Minibinder substitutions against a LuxR-family regulator

The surface this binder covers is a patch of helices and loops where hydrophobic side chains lie among charged and polar ones. It belongs to a LuxR-family regulatory protein from Actinomycetes, and the sequence may represent a single domain. All structures here, and every rise, fall or lack of change in affinity, are computed rather than measured.

Target sequence: MHLVAAGSAMRHPSAARRLIDRYHRAGQPQATAARTRIERLTPRERDVLTLLARGDTNADIAARLGMRESTVKAHASRILATLDVTNRVQATLLARDAGLN

Starting binder, a helical minibinder of 78 residues: SLKALRARLESLERQMPKVERSPGAKENVALFEILAKIARNSLKQLEDAGDDEDAKDIASAMSDALSAMYNMAKLINQ

Here is the predicted structure of the unmutated complex.
């Protein structure tokens, strides 16, 4: 989809190109598409995504949400799969497109 | 190598004043800081447990964070 651009066409990884495109364009359709994808998450997964997108470690998230680190890691893995992204940086950029935080 | 990744992160972090002076600085600074935080935490994890099963995923996230920081700084300076 548009939020996960085909990074192979750029000088830098696709996450970086997505950021550059967002910086140079008004992206109302990107925000709507990003919100739609995030709506597929459970409420607890959304809580984890919000903190993950702030740069918190799994340990930080575990402490804030009263969860074990292993549980946070499992939620993070499901978030990446549900959002169809490969790592937390891509998830972070998607969350910010959606206006999460 | 971890030494090279550390040096690259430190070099990119030194570009924060340029980000702070850019048009739209509030949003750019916020994102740049988040990316730097992810990269620093990733580097520490790699240094503490370099042969961990998760090392490849951690390195991938660090690489993407560093690339995003580089491109932000490069485009802001145009």
């Amino acid at each position: 989809m548009h939020l996960v651009a085909a990074g192979s066409a750029m000088r830098h990884p696709s996450a970086a190109r997505r950021l550059i495109d967002r910086y140079h364009r008004a992206g109302q359709p990107q925000a709507t598409a990003a919100r739609t994808r995030i709506e597929r998450l459970t409420p607890r997964e959304r809580d984890v995504l919000t903190l993950l997108a702030r740069g918190d470690t799994n340990a930080d998230i575990a402490a804030r949400l009263g969860m074990r680190e292993s549980t946070v890691k499992a939620h993070a893995s499901r978030i990446l799969a549900t959002l169809d992204v490969t790592n937390r940086v891509q998830a972070t950029l998607l969350a910010r497109d959606a206006g999460l935080n | 190598s971890l030494k090279a990744l550390r040096a690259r992160l430190e070099s990119l972090e030194r570009q924060m004043p340029k980000v702070e002076r850019s048009p739209g600085a509030k949003e750019n600074v916020a994102l740049f800081e988040i990316l730097a935080k992810i990269a620093r935490n990733s580097l520490k994890q790699l240094e503490d447990a370099g042969d961990d099963e998760d090392a490849k995923d951690i390195a991938s996230a660090m690489s993407d964070a560093l690339s995003a920081m580089y491109n932000m700084a490069k485009l802001i300076n145009q």

The patch includes the target's R54, the loop from G55 to T57, K73, and the stretch from N87 to R96. The binder meets it with its second and third helices. Each variant carries one substitution and is compared with the baseline, the best design up to that point.

1. What does D64N do in the binder's third helix? Prediction: It is expected to enhance affinity, and it joins the baseline. The aspartate hydrogen-bonds to target N87 and rests against target V89, while the asparagine touches both without that bond. Removing a charge beside a hydrophobic residue might help, but the contacts do not explain the gain.

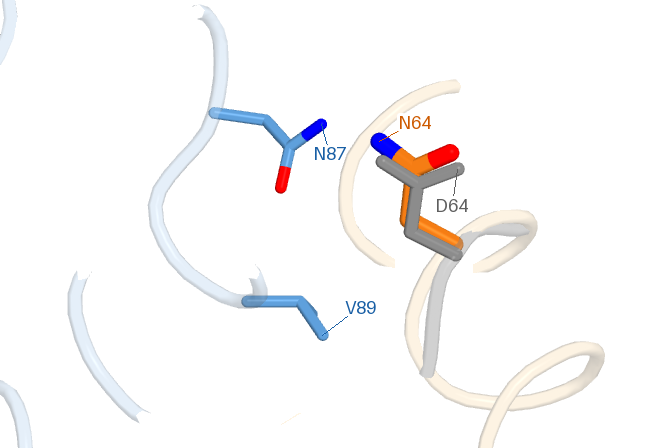
D64N beside target N87 and V89, with the old side chain in gray, the new one in orange and target residues in blue. Here and below, any dashes link polar atoms that lie close in one sampled model; some don't hold up in repeat predictions, and the text doesn't count them.

2. How does N71H, farther along that helix, compare? Prediction: Predicted affinity is about the same, and the baseline stays. Asparagine and histidine each only graze target L19, so the ring appears to add little.

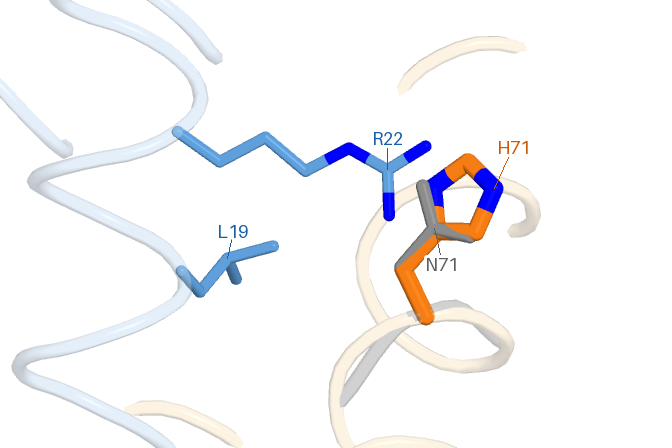
N71H with target L19 and R22.

3. What follows from A7K in the first helix? Prediction: No real change in affinity is expected. Neither side chain has a lasting contact with the target. Elsewhere, binder L75 loses touch with target R22, at no evident cost.

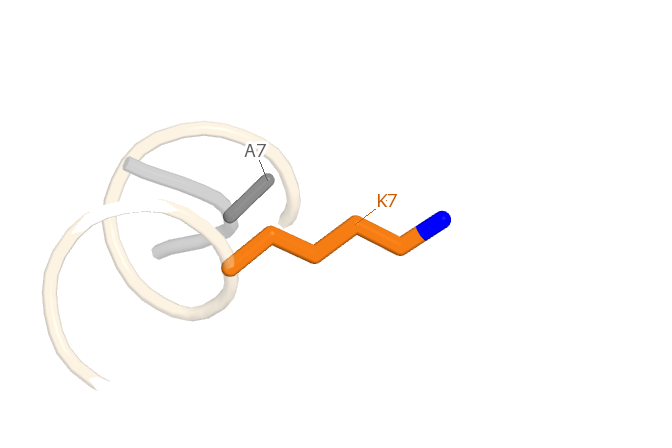
A7K, with no target residue close enough to show.

4. What about R14K, also in the first helix? Prediction: The variant is predicted to bind about as tightly as the baseline. The positive charge is preserved, and neither residue engages the target steadily.

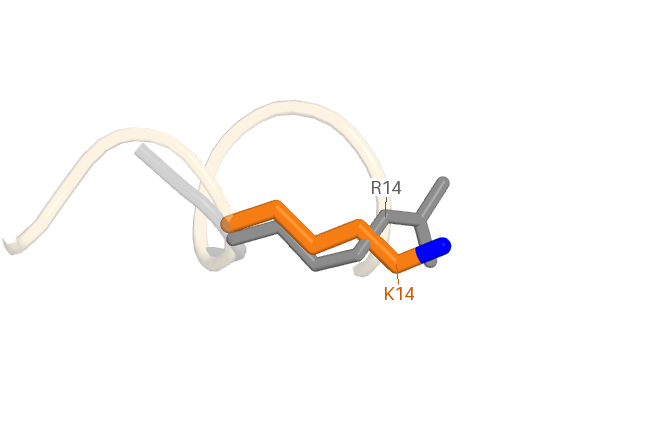
R14K, with no target residue nearby.

5. What happens with K37E in the second helix? Prediction: Predicted affinity is far lower. The lysine lies against target G55 and forms a salt bridge with target D56. With glutamate, no reliable binding arrangement emerges, so its contacts are unknown. A likely cause is that repulsion from D56 replaces attraction.

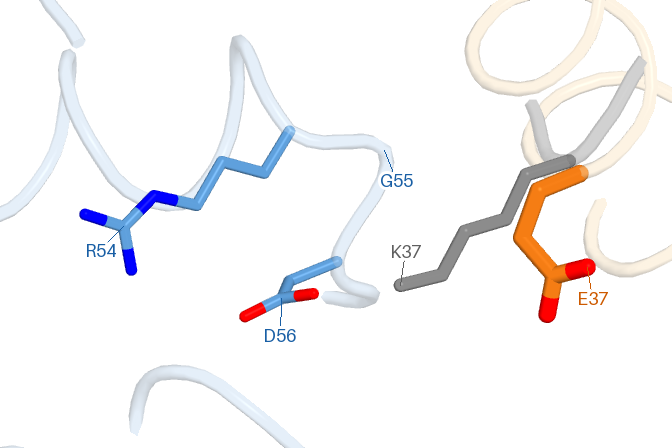
K37E laid onto the baseline's pose, near target R54, G55 and D56.

6. How does L35T fare in the same helix? Prediction: It is a poorer predicted binder. The leucine only brushes target L19 and V89, and threonine makes no lasting contact, although binder L75 now meets target A15. Threonine is more polar and branches close to the backbone, which may weaken the helix or its packing within the binder.

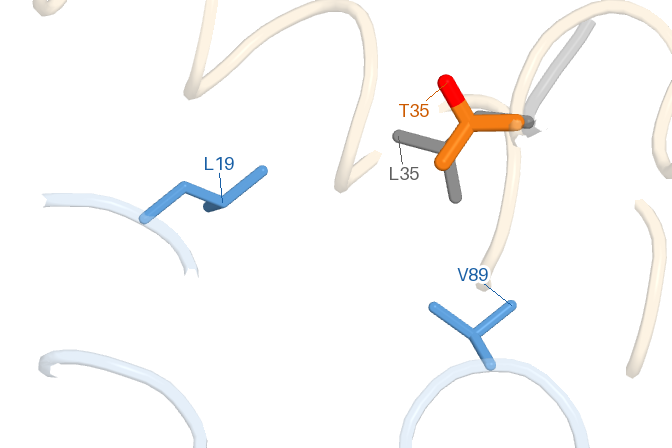
L35T with target L19 and V89.

7. What is the effect of I34V, one position earlier? Prediction: The variant is predicted to bind more tightly and becomes the baseline, alongside D64N. Isoleucine touches target R54 and R96, whereas valine keeps only R54, and the binder shifts. Binder I38 gains contact with target V89, binder D57 pairs with target K73, and binder S63 hydrogen-bonds to target N87. Binder E27 and N28 release target S14 and A15. The smaller side chain may allow a better overall seating.

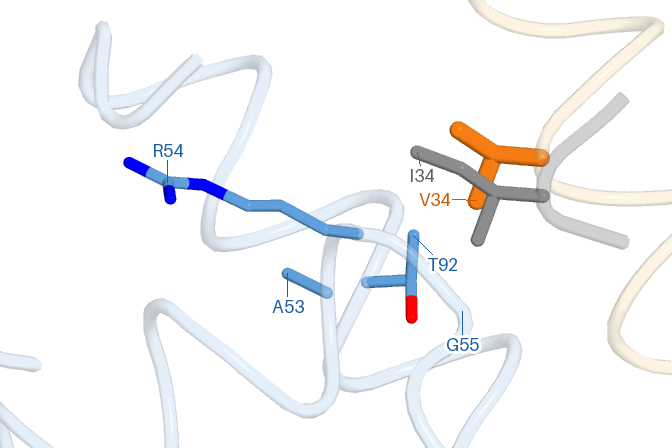
I34V with target A53, R54, G55 and T92.

8. On this baseline, what does N64Y do? Prediction: It is expected to reduce affinity. The asparagine now lies against target R88 and hydrogen-bonds to its backbone. Tyrosine touches target N87 and V89 instead, and the binder moves, losing its D57 and S63 links to target K73 and N87. The ring is probably too bulky for the previous fit.

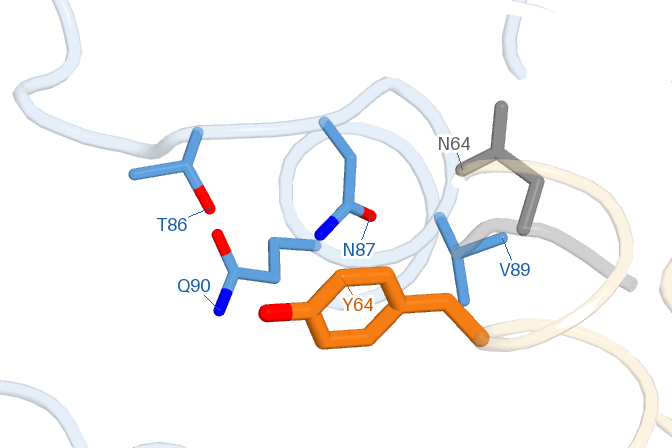
N64Y with target T86, N87, V89 and Q90.

9. And N64D, which restores the starting residue? Prediction: Predicted affinity is essentially unchanged, so N64 stays. Aspartate makes the same contact and backbone hydrogen bond with target R88. The advantage of asparagine in variant 1 thus seems to depend on context and is not evident once binder V34 is present.

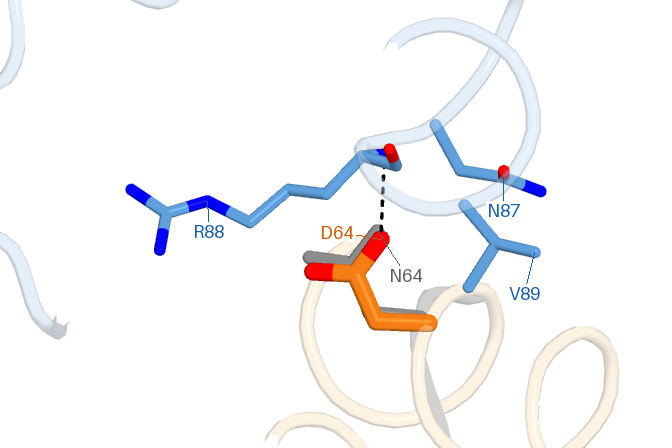
N64D with target N87, R88 and V89.

10. How does L31E in the second helix compare? Prediction: It is a comparable predicted binder and is not carried forward. Like leucine, glutamate lies against target L93 and R96, and it adds a salt bridge to R96. Binder I38 trades target G55 for T92. The new pairing may merely offset the cost of taking a charge out of water.

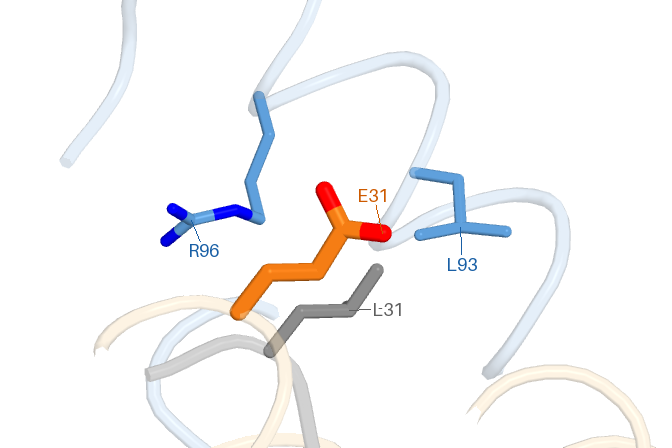
L31E with target L93 and R96.

11. What does A4K do near the binder's amino terminus? Prediction: The expected effect on affinity is neutral. Neither alanine nor lysine holds any contact with the target, in keeping with the other first-helix substitutions.

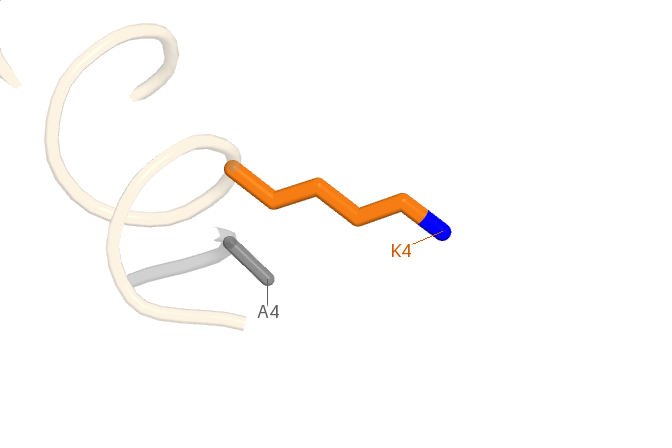
A4K, with no target residue within close range.

12. What comes of E27D, early in the second helix? Prediction: The variant is predicted to bind more weakly. Glutamate forms a salt bridge with target R25, and its backbone hydrogen-bonds to target R96. Aspartate only skims target S14, A16 and R96. The binder shifts, and its S63 and N64 lose their bonds to target N87 and R88. The charge is the same, so the shorter reach probably matters.

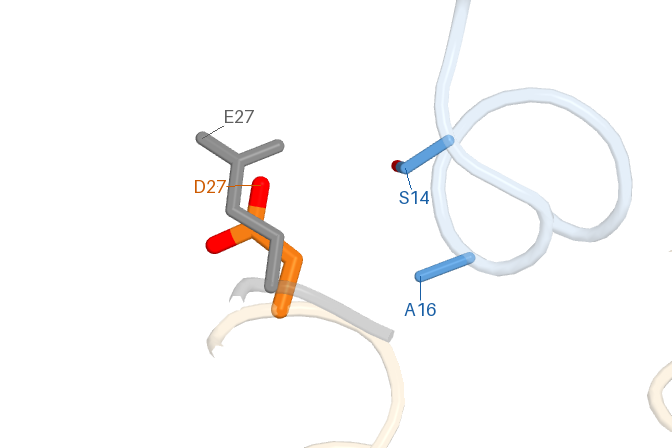
E27D with target S14 and A16.

13. What is the result of L35V? Prediction: Predicted affinity is lower. Both side chains make only glancing contact with target V89, yet the binder moves and its L31 leaves target R96. Valine is nonpolar, so polarity alone cannot account for both substitutions here. Valine and threonine are both shorter and less suited to helices than leucine, which suggests a structural role for L35.

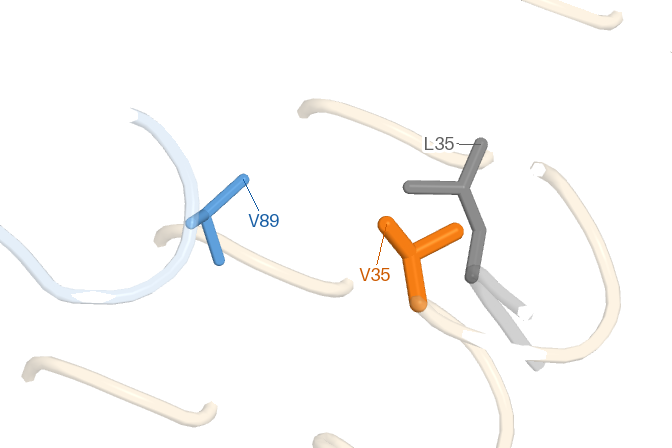
L35V with target V89.

14. How does K37L fare? Prediction: It is expected to reduce affinity greatly. Leucine still touches target G55 but cannot form the salt bridge with target D56. The binder shifts, and target K73 pairs with binder D54 in place of D57. Avoiding a negative charge at position 37 is apparently not enough.

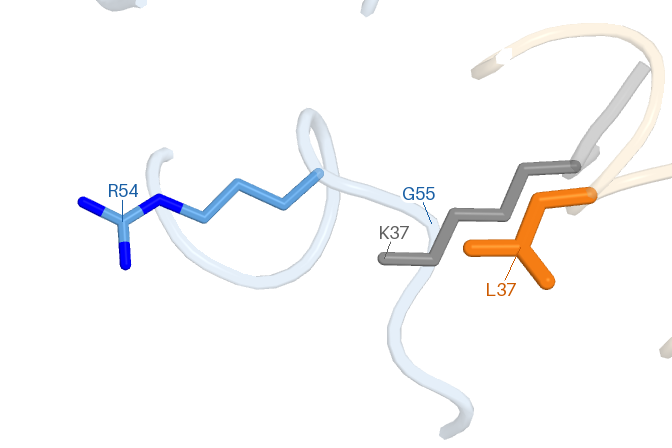
K37L with target R54 and G55.

15. What about L31K? Prediction: Predicted affinity holds roughly level, and leucine stays. Lysine keeps the contact with target L93, gives up target R96 and forms a salt bridge with target D97, while binder E27 pairs with R96. Either charge seems acceptable here, perhaps because each finds a partner.

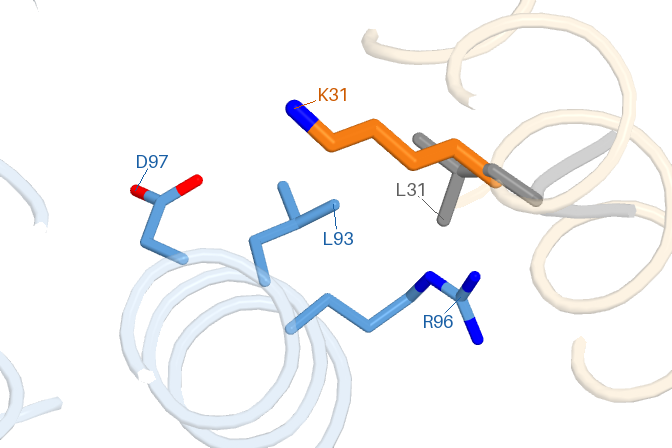
L31K with target L93, R96 and D97.

16. What does K37R do? Prediction: The variant is a poorer predicted binder. Arginine still touches target G55, but it hydrogen-bonds to the backbone of target R54 instead of pairing with D56, and the binder is displaced. Positive charge alone seems insufficient, and lysine's slimmer tip may fit this loop better.

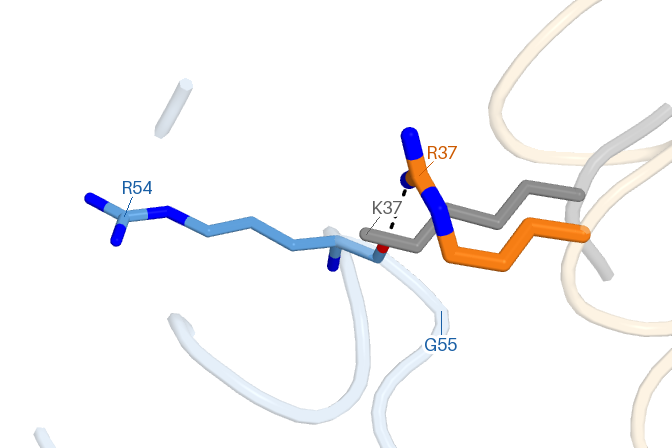
K37R with target R54 and G55.

17. What follows from L31F? Prediction: The variant is predicted to bind far more weakly. Phenylalanine keeps leucine's contacts with target L93 and R96 and also reaches target A16 and L19. However, the binder shifts, and its I38, D57 and S63 lose their links to target V89, K73 and N87. Since flexible side chains are tolerated here, the rigid ring probably forces a poorer seating.

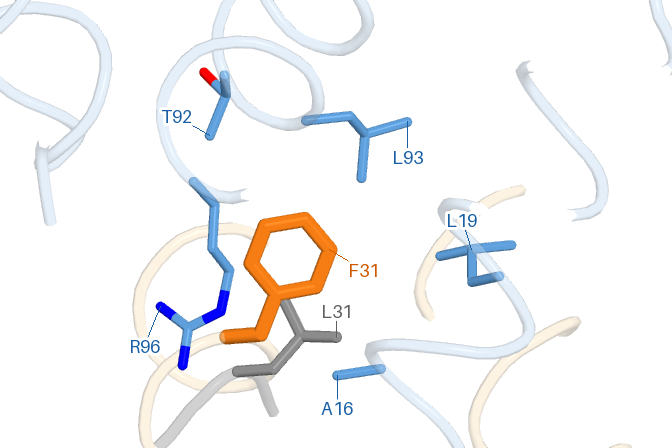
L31F with target A16, L19, T92, L93 and R96.

18. How does K37M compare? Prediction: Predicted affinity is lower. Methionine is long and unbranched like lysine and still touches target G55, but the salt bridge to target D56 is gone and the binder moves. None of the replacements at position 37 shows that bridge, which points to it as lysine's main contribution.

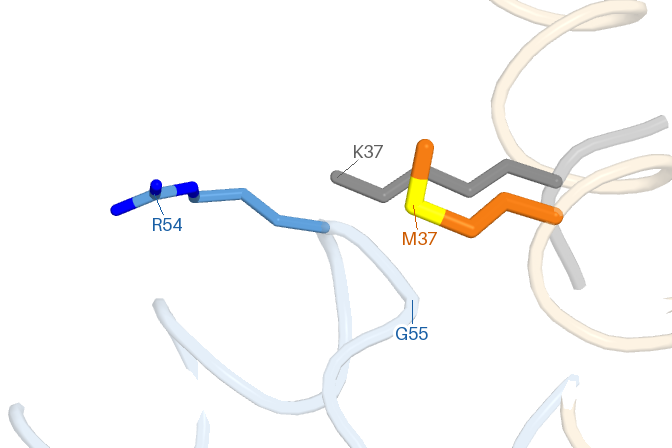
K37M with target R54 and G55.

19. What happens with N41V in the second helix? Prediction: It is a much poorer predicted binder. Asparagine hydrogen-bonds to the backbone of target G55 and rests on target T57. Valine keeps only the T57 contact, and as the binder shifts, its I38 leaves target G55 and V89. The hydrogen bond probably holds the helix in register with the loop, though valine's poor fit to helices may also contribute.

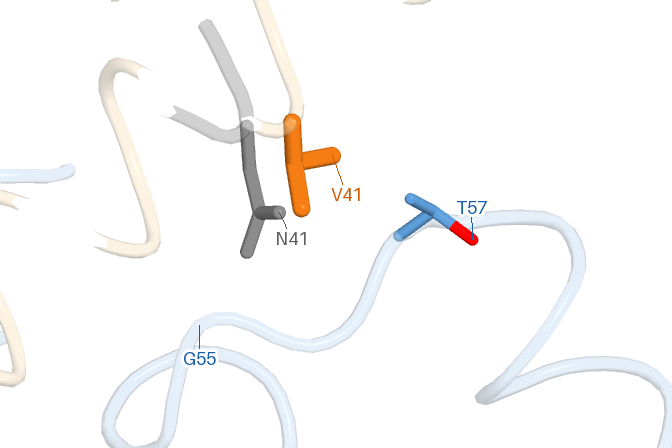
N41V with target G55 and T57.

The best design overall is variant 7, carrying D64N and I34V. Its predicted affinity is far higher than that of the starting binder, and its interface is modelled with confidence.

Final sequence: SLKALRARLESLERQMPKVERSPGAKENVALFEVLAKIARNSLKQLEDAGDDEDAKDIASAMSNALSAMYNMAKLINQ

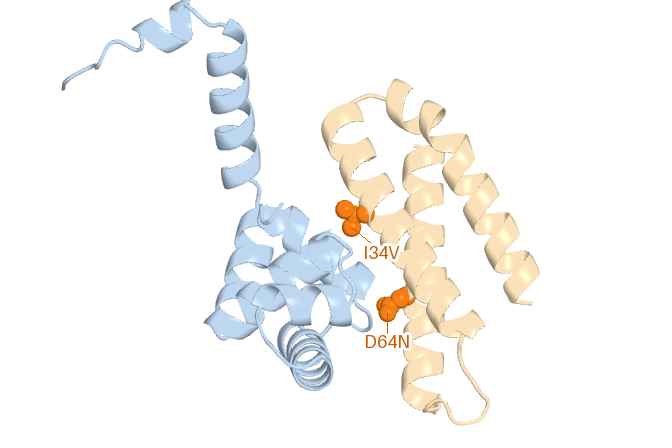
The final complex, with the target in pale blue, the binder in pale orange and the side chains that differ from the start as orange spheres.

What does this target want from a binder? The predictions favor precise polar partners for its G55 to T57 loop: lysine at binder position 37 to pair with D56, and asparagine at 41 to bond to the G55 backbone. They also favor glutamate at binder position 27, long enough to reach target R25, and asparagine or aspartate at 64, against target R88.

Among the nonpolar binder positions, the predictions prefer valine to isoleucine at 34, beside target R54, and leucine at 35. Position 31 accepts leucine, glutamate or lysine against target L93. Binder I38 lies on target G55, R88 and V89, binder D57 pairs with target K73, binder S63 bonds to target N87, and binder S67 touches target V89, though none of these positions is varied directly. The substitutions at binder positions 4, 7, 14 and 71 make little predicted difference.

The predictions argue against aromatic rings at binder positions 31 and 64, shorter side chains at 27 and 35, valine at 41, and every tested replacement of K37. Many poorer predicted binders gain new contacts while losing the links to target K73 and N87, so the overall seating appears to matter more than added contact.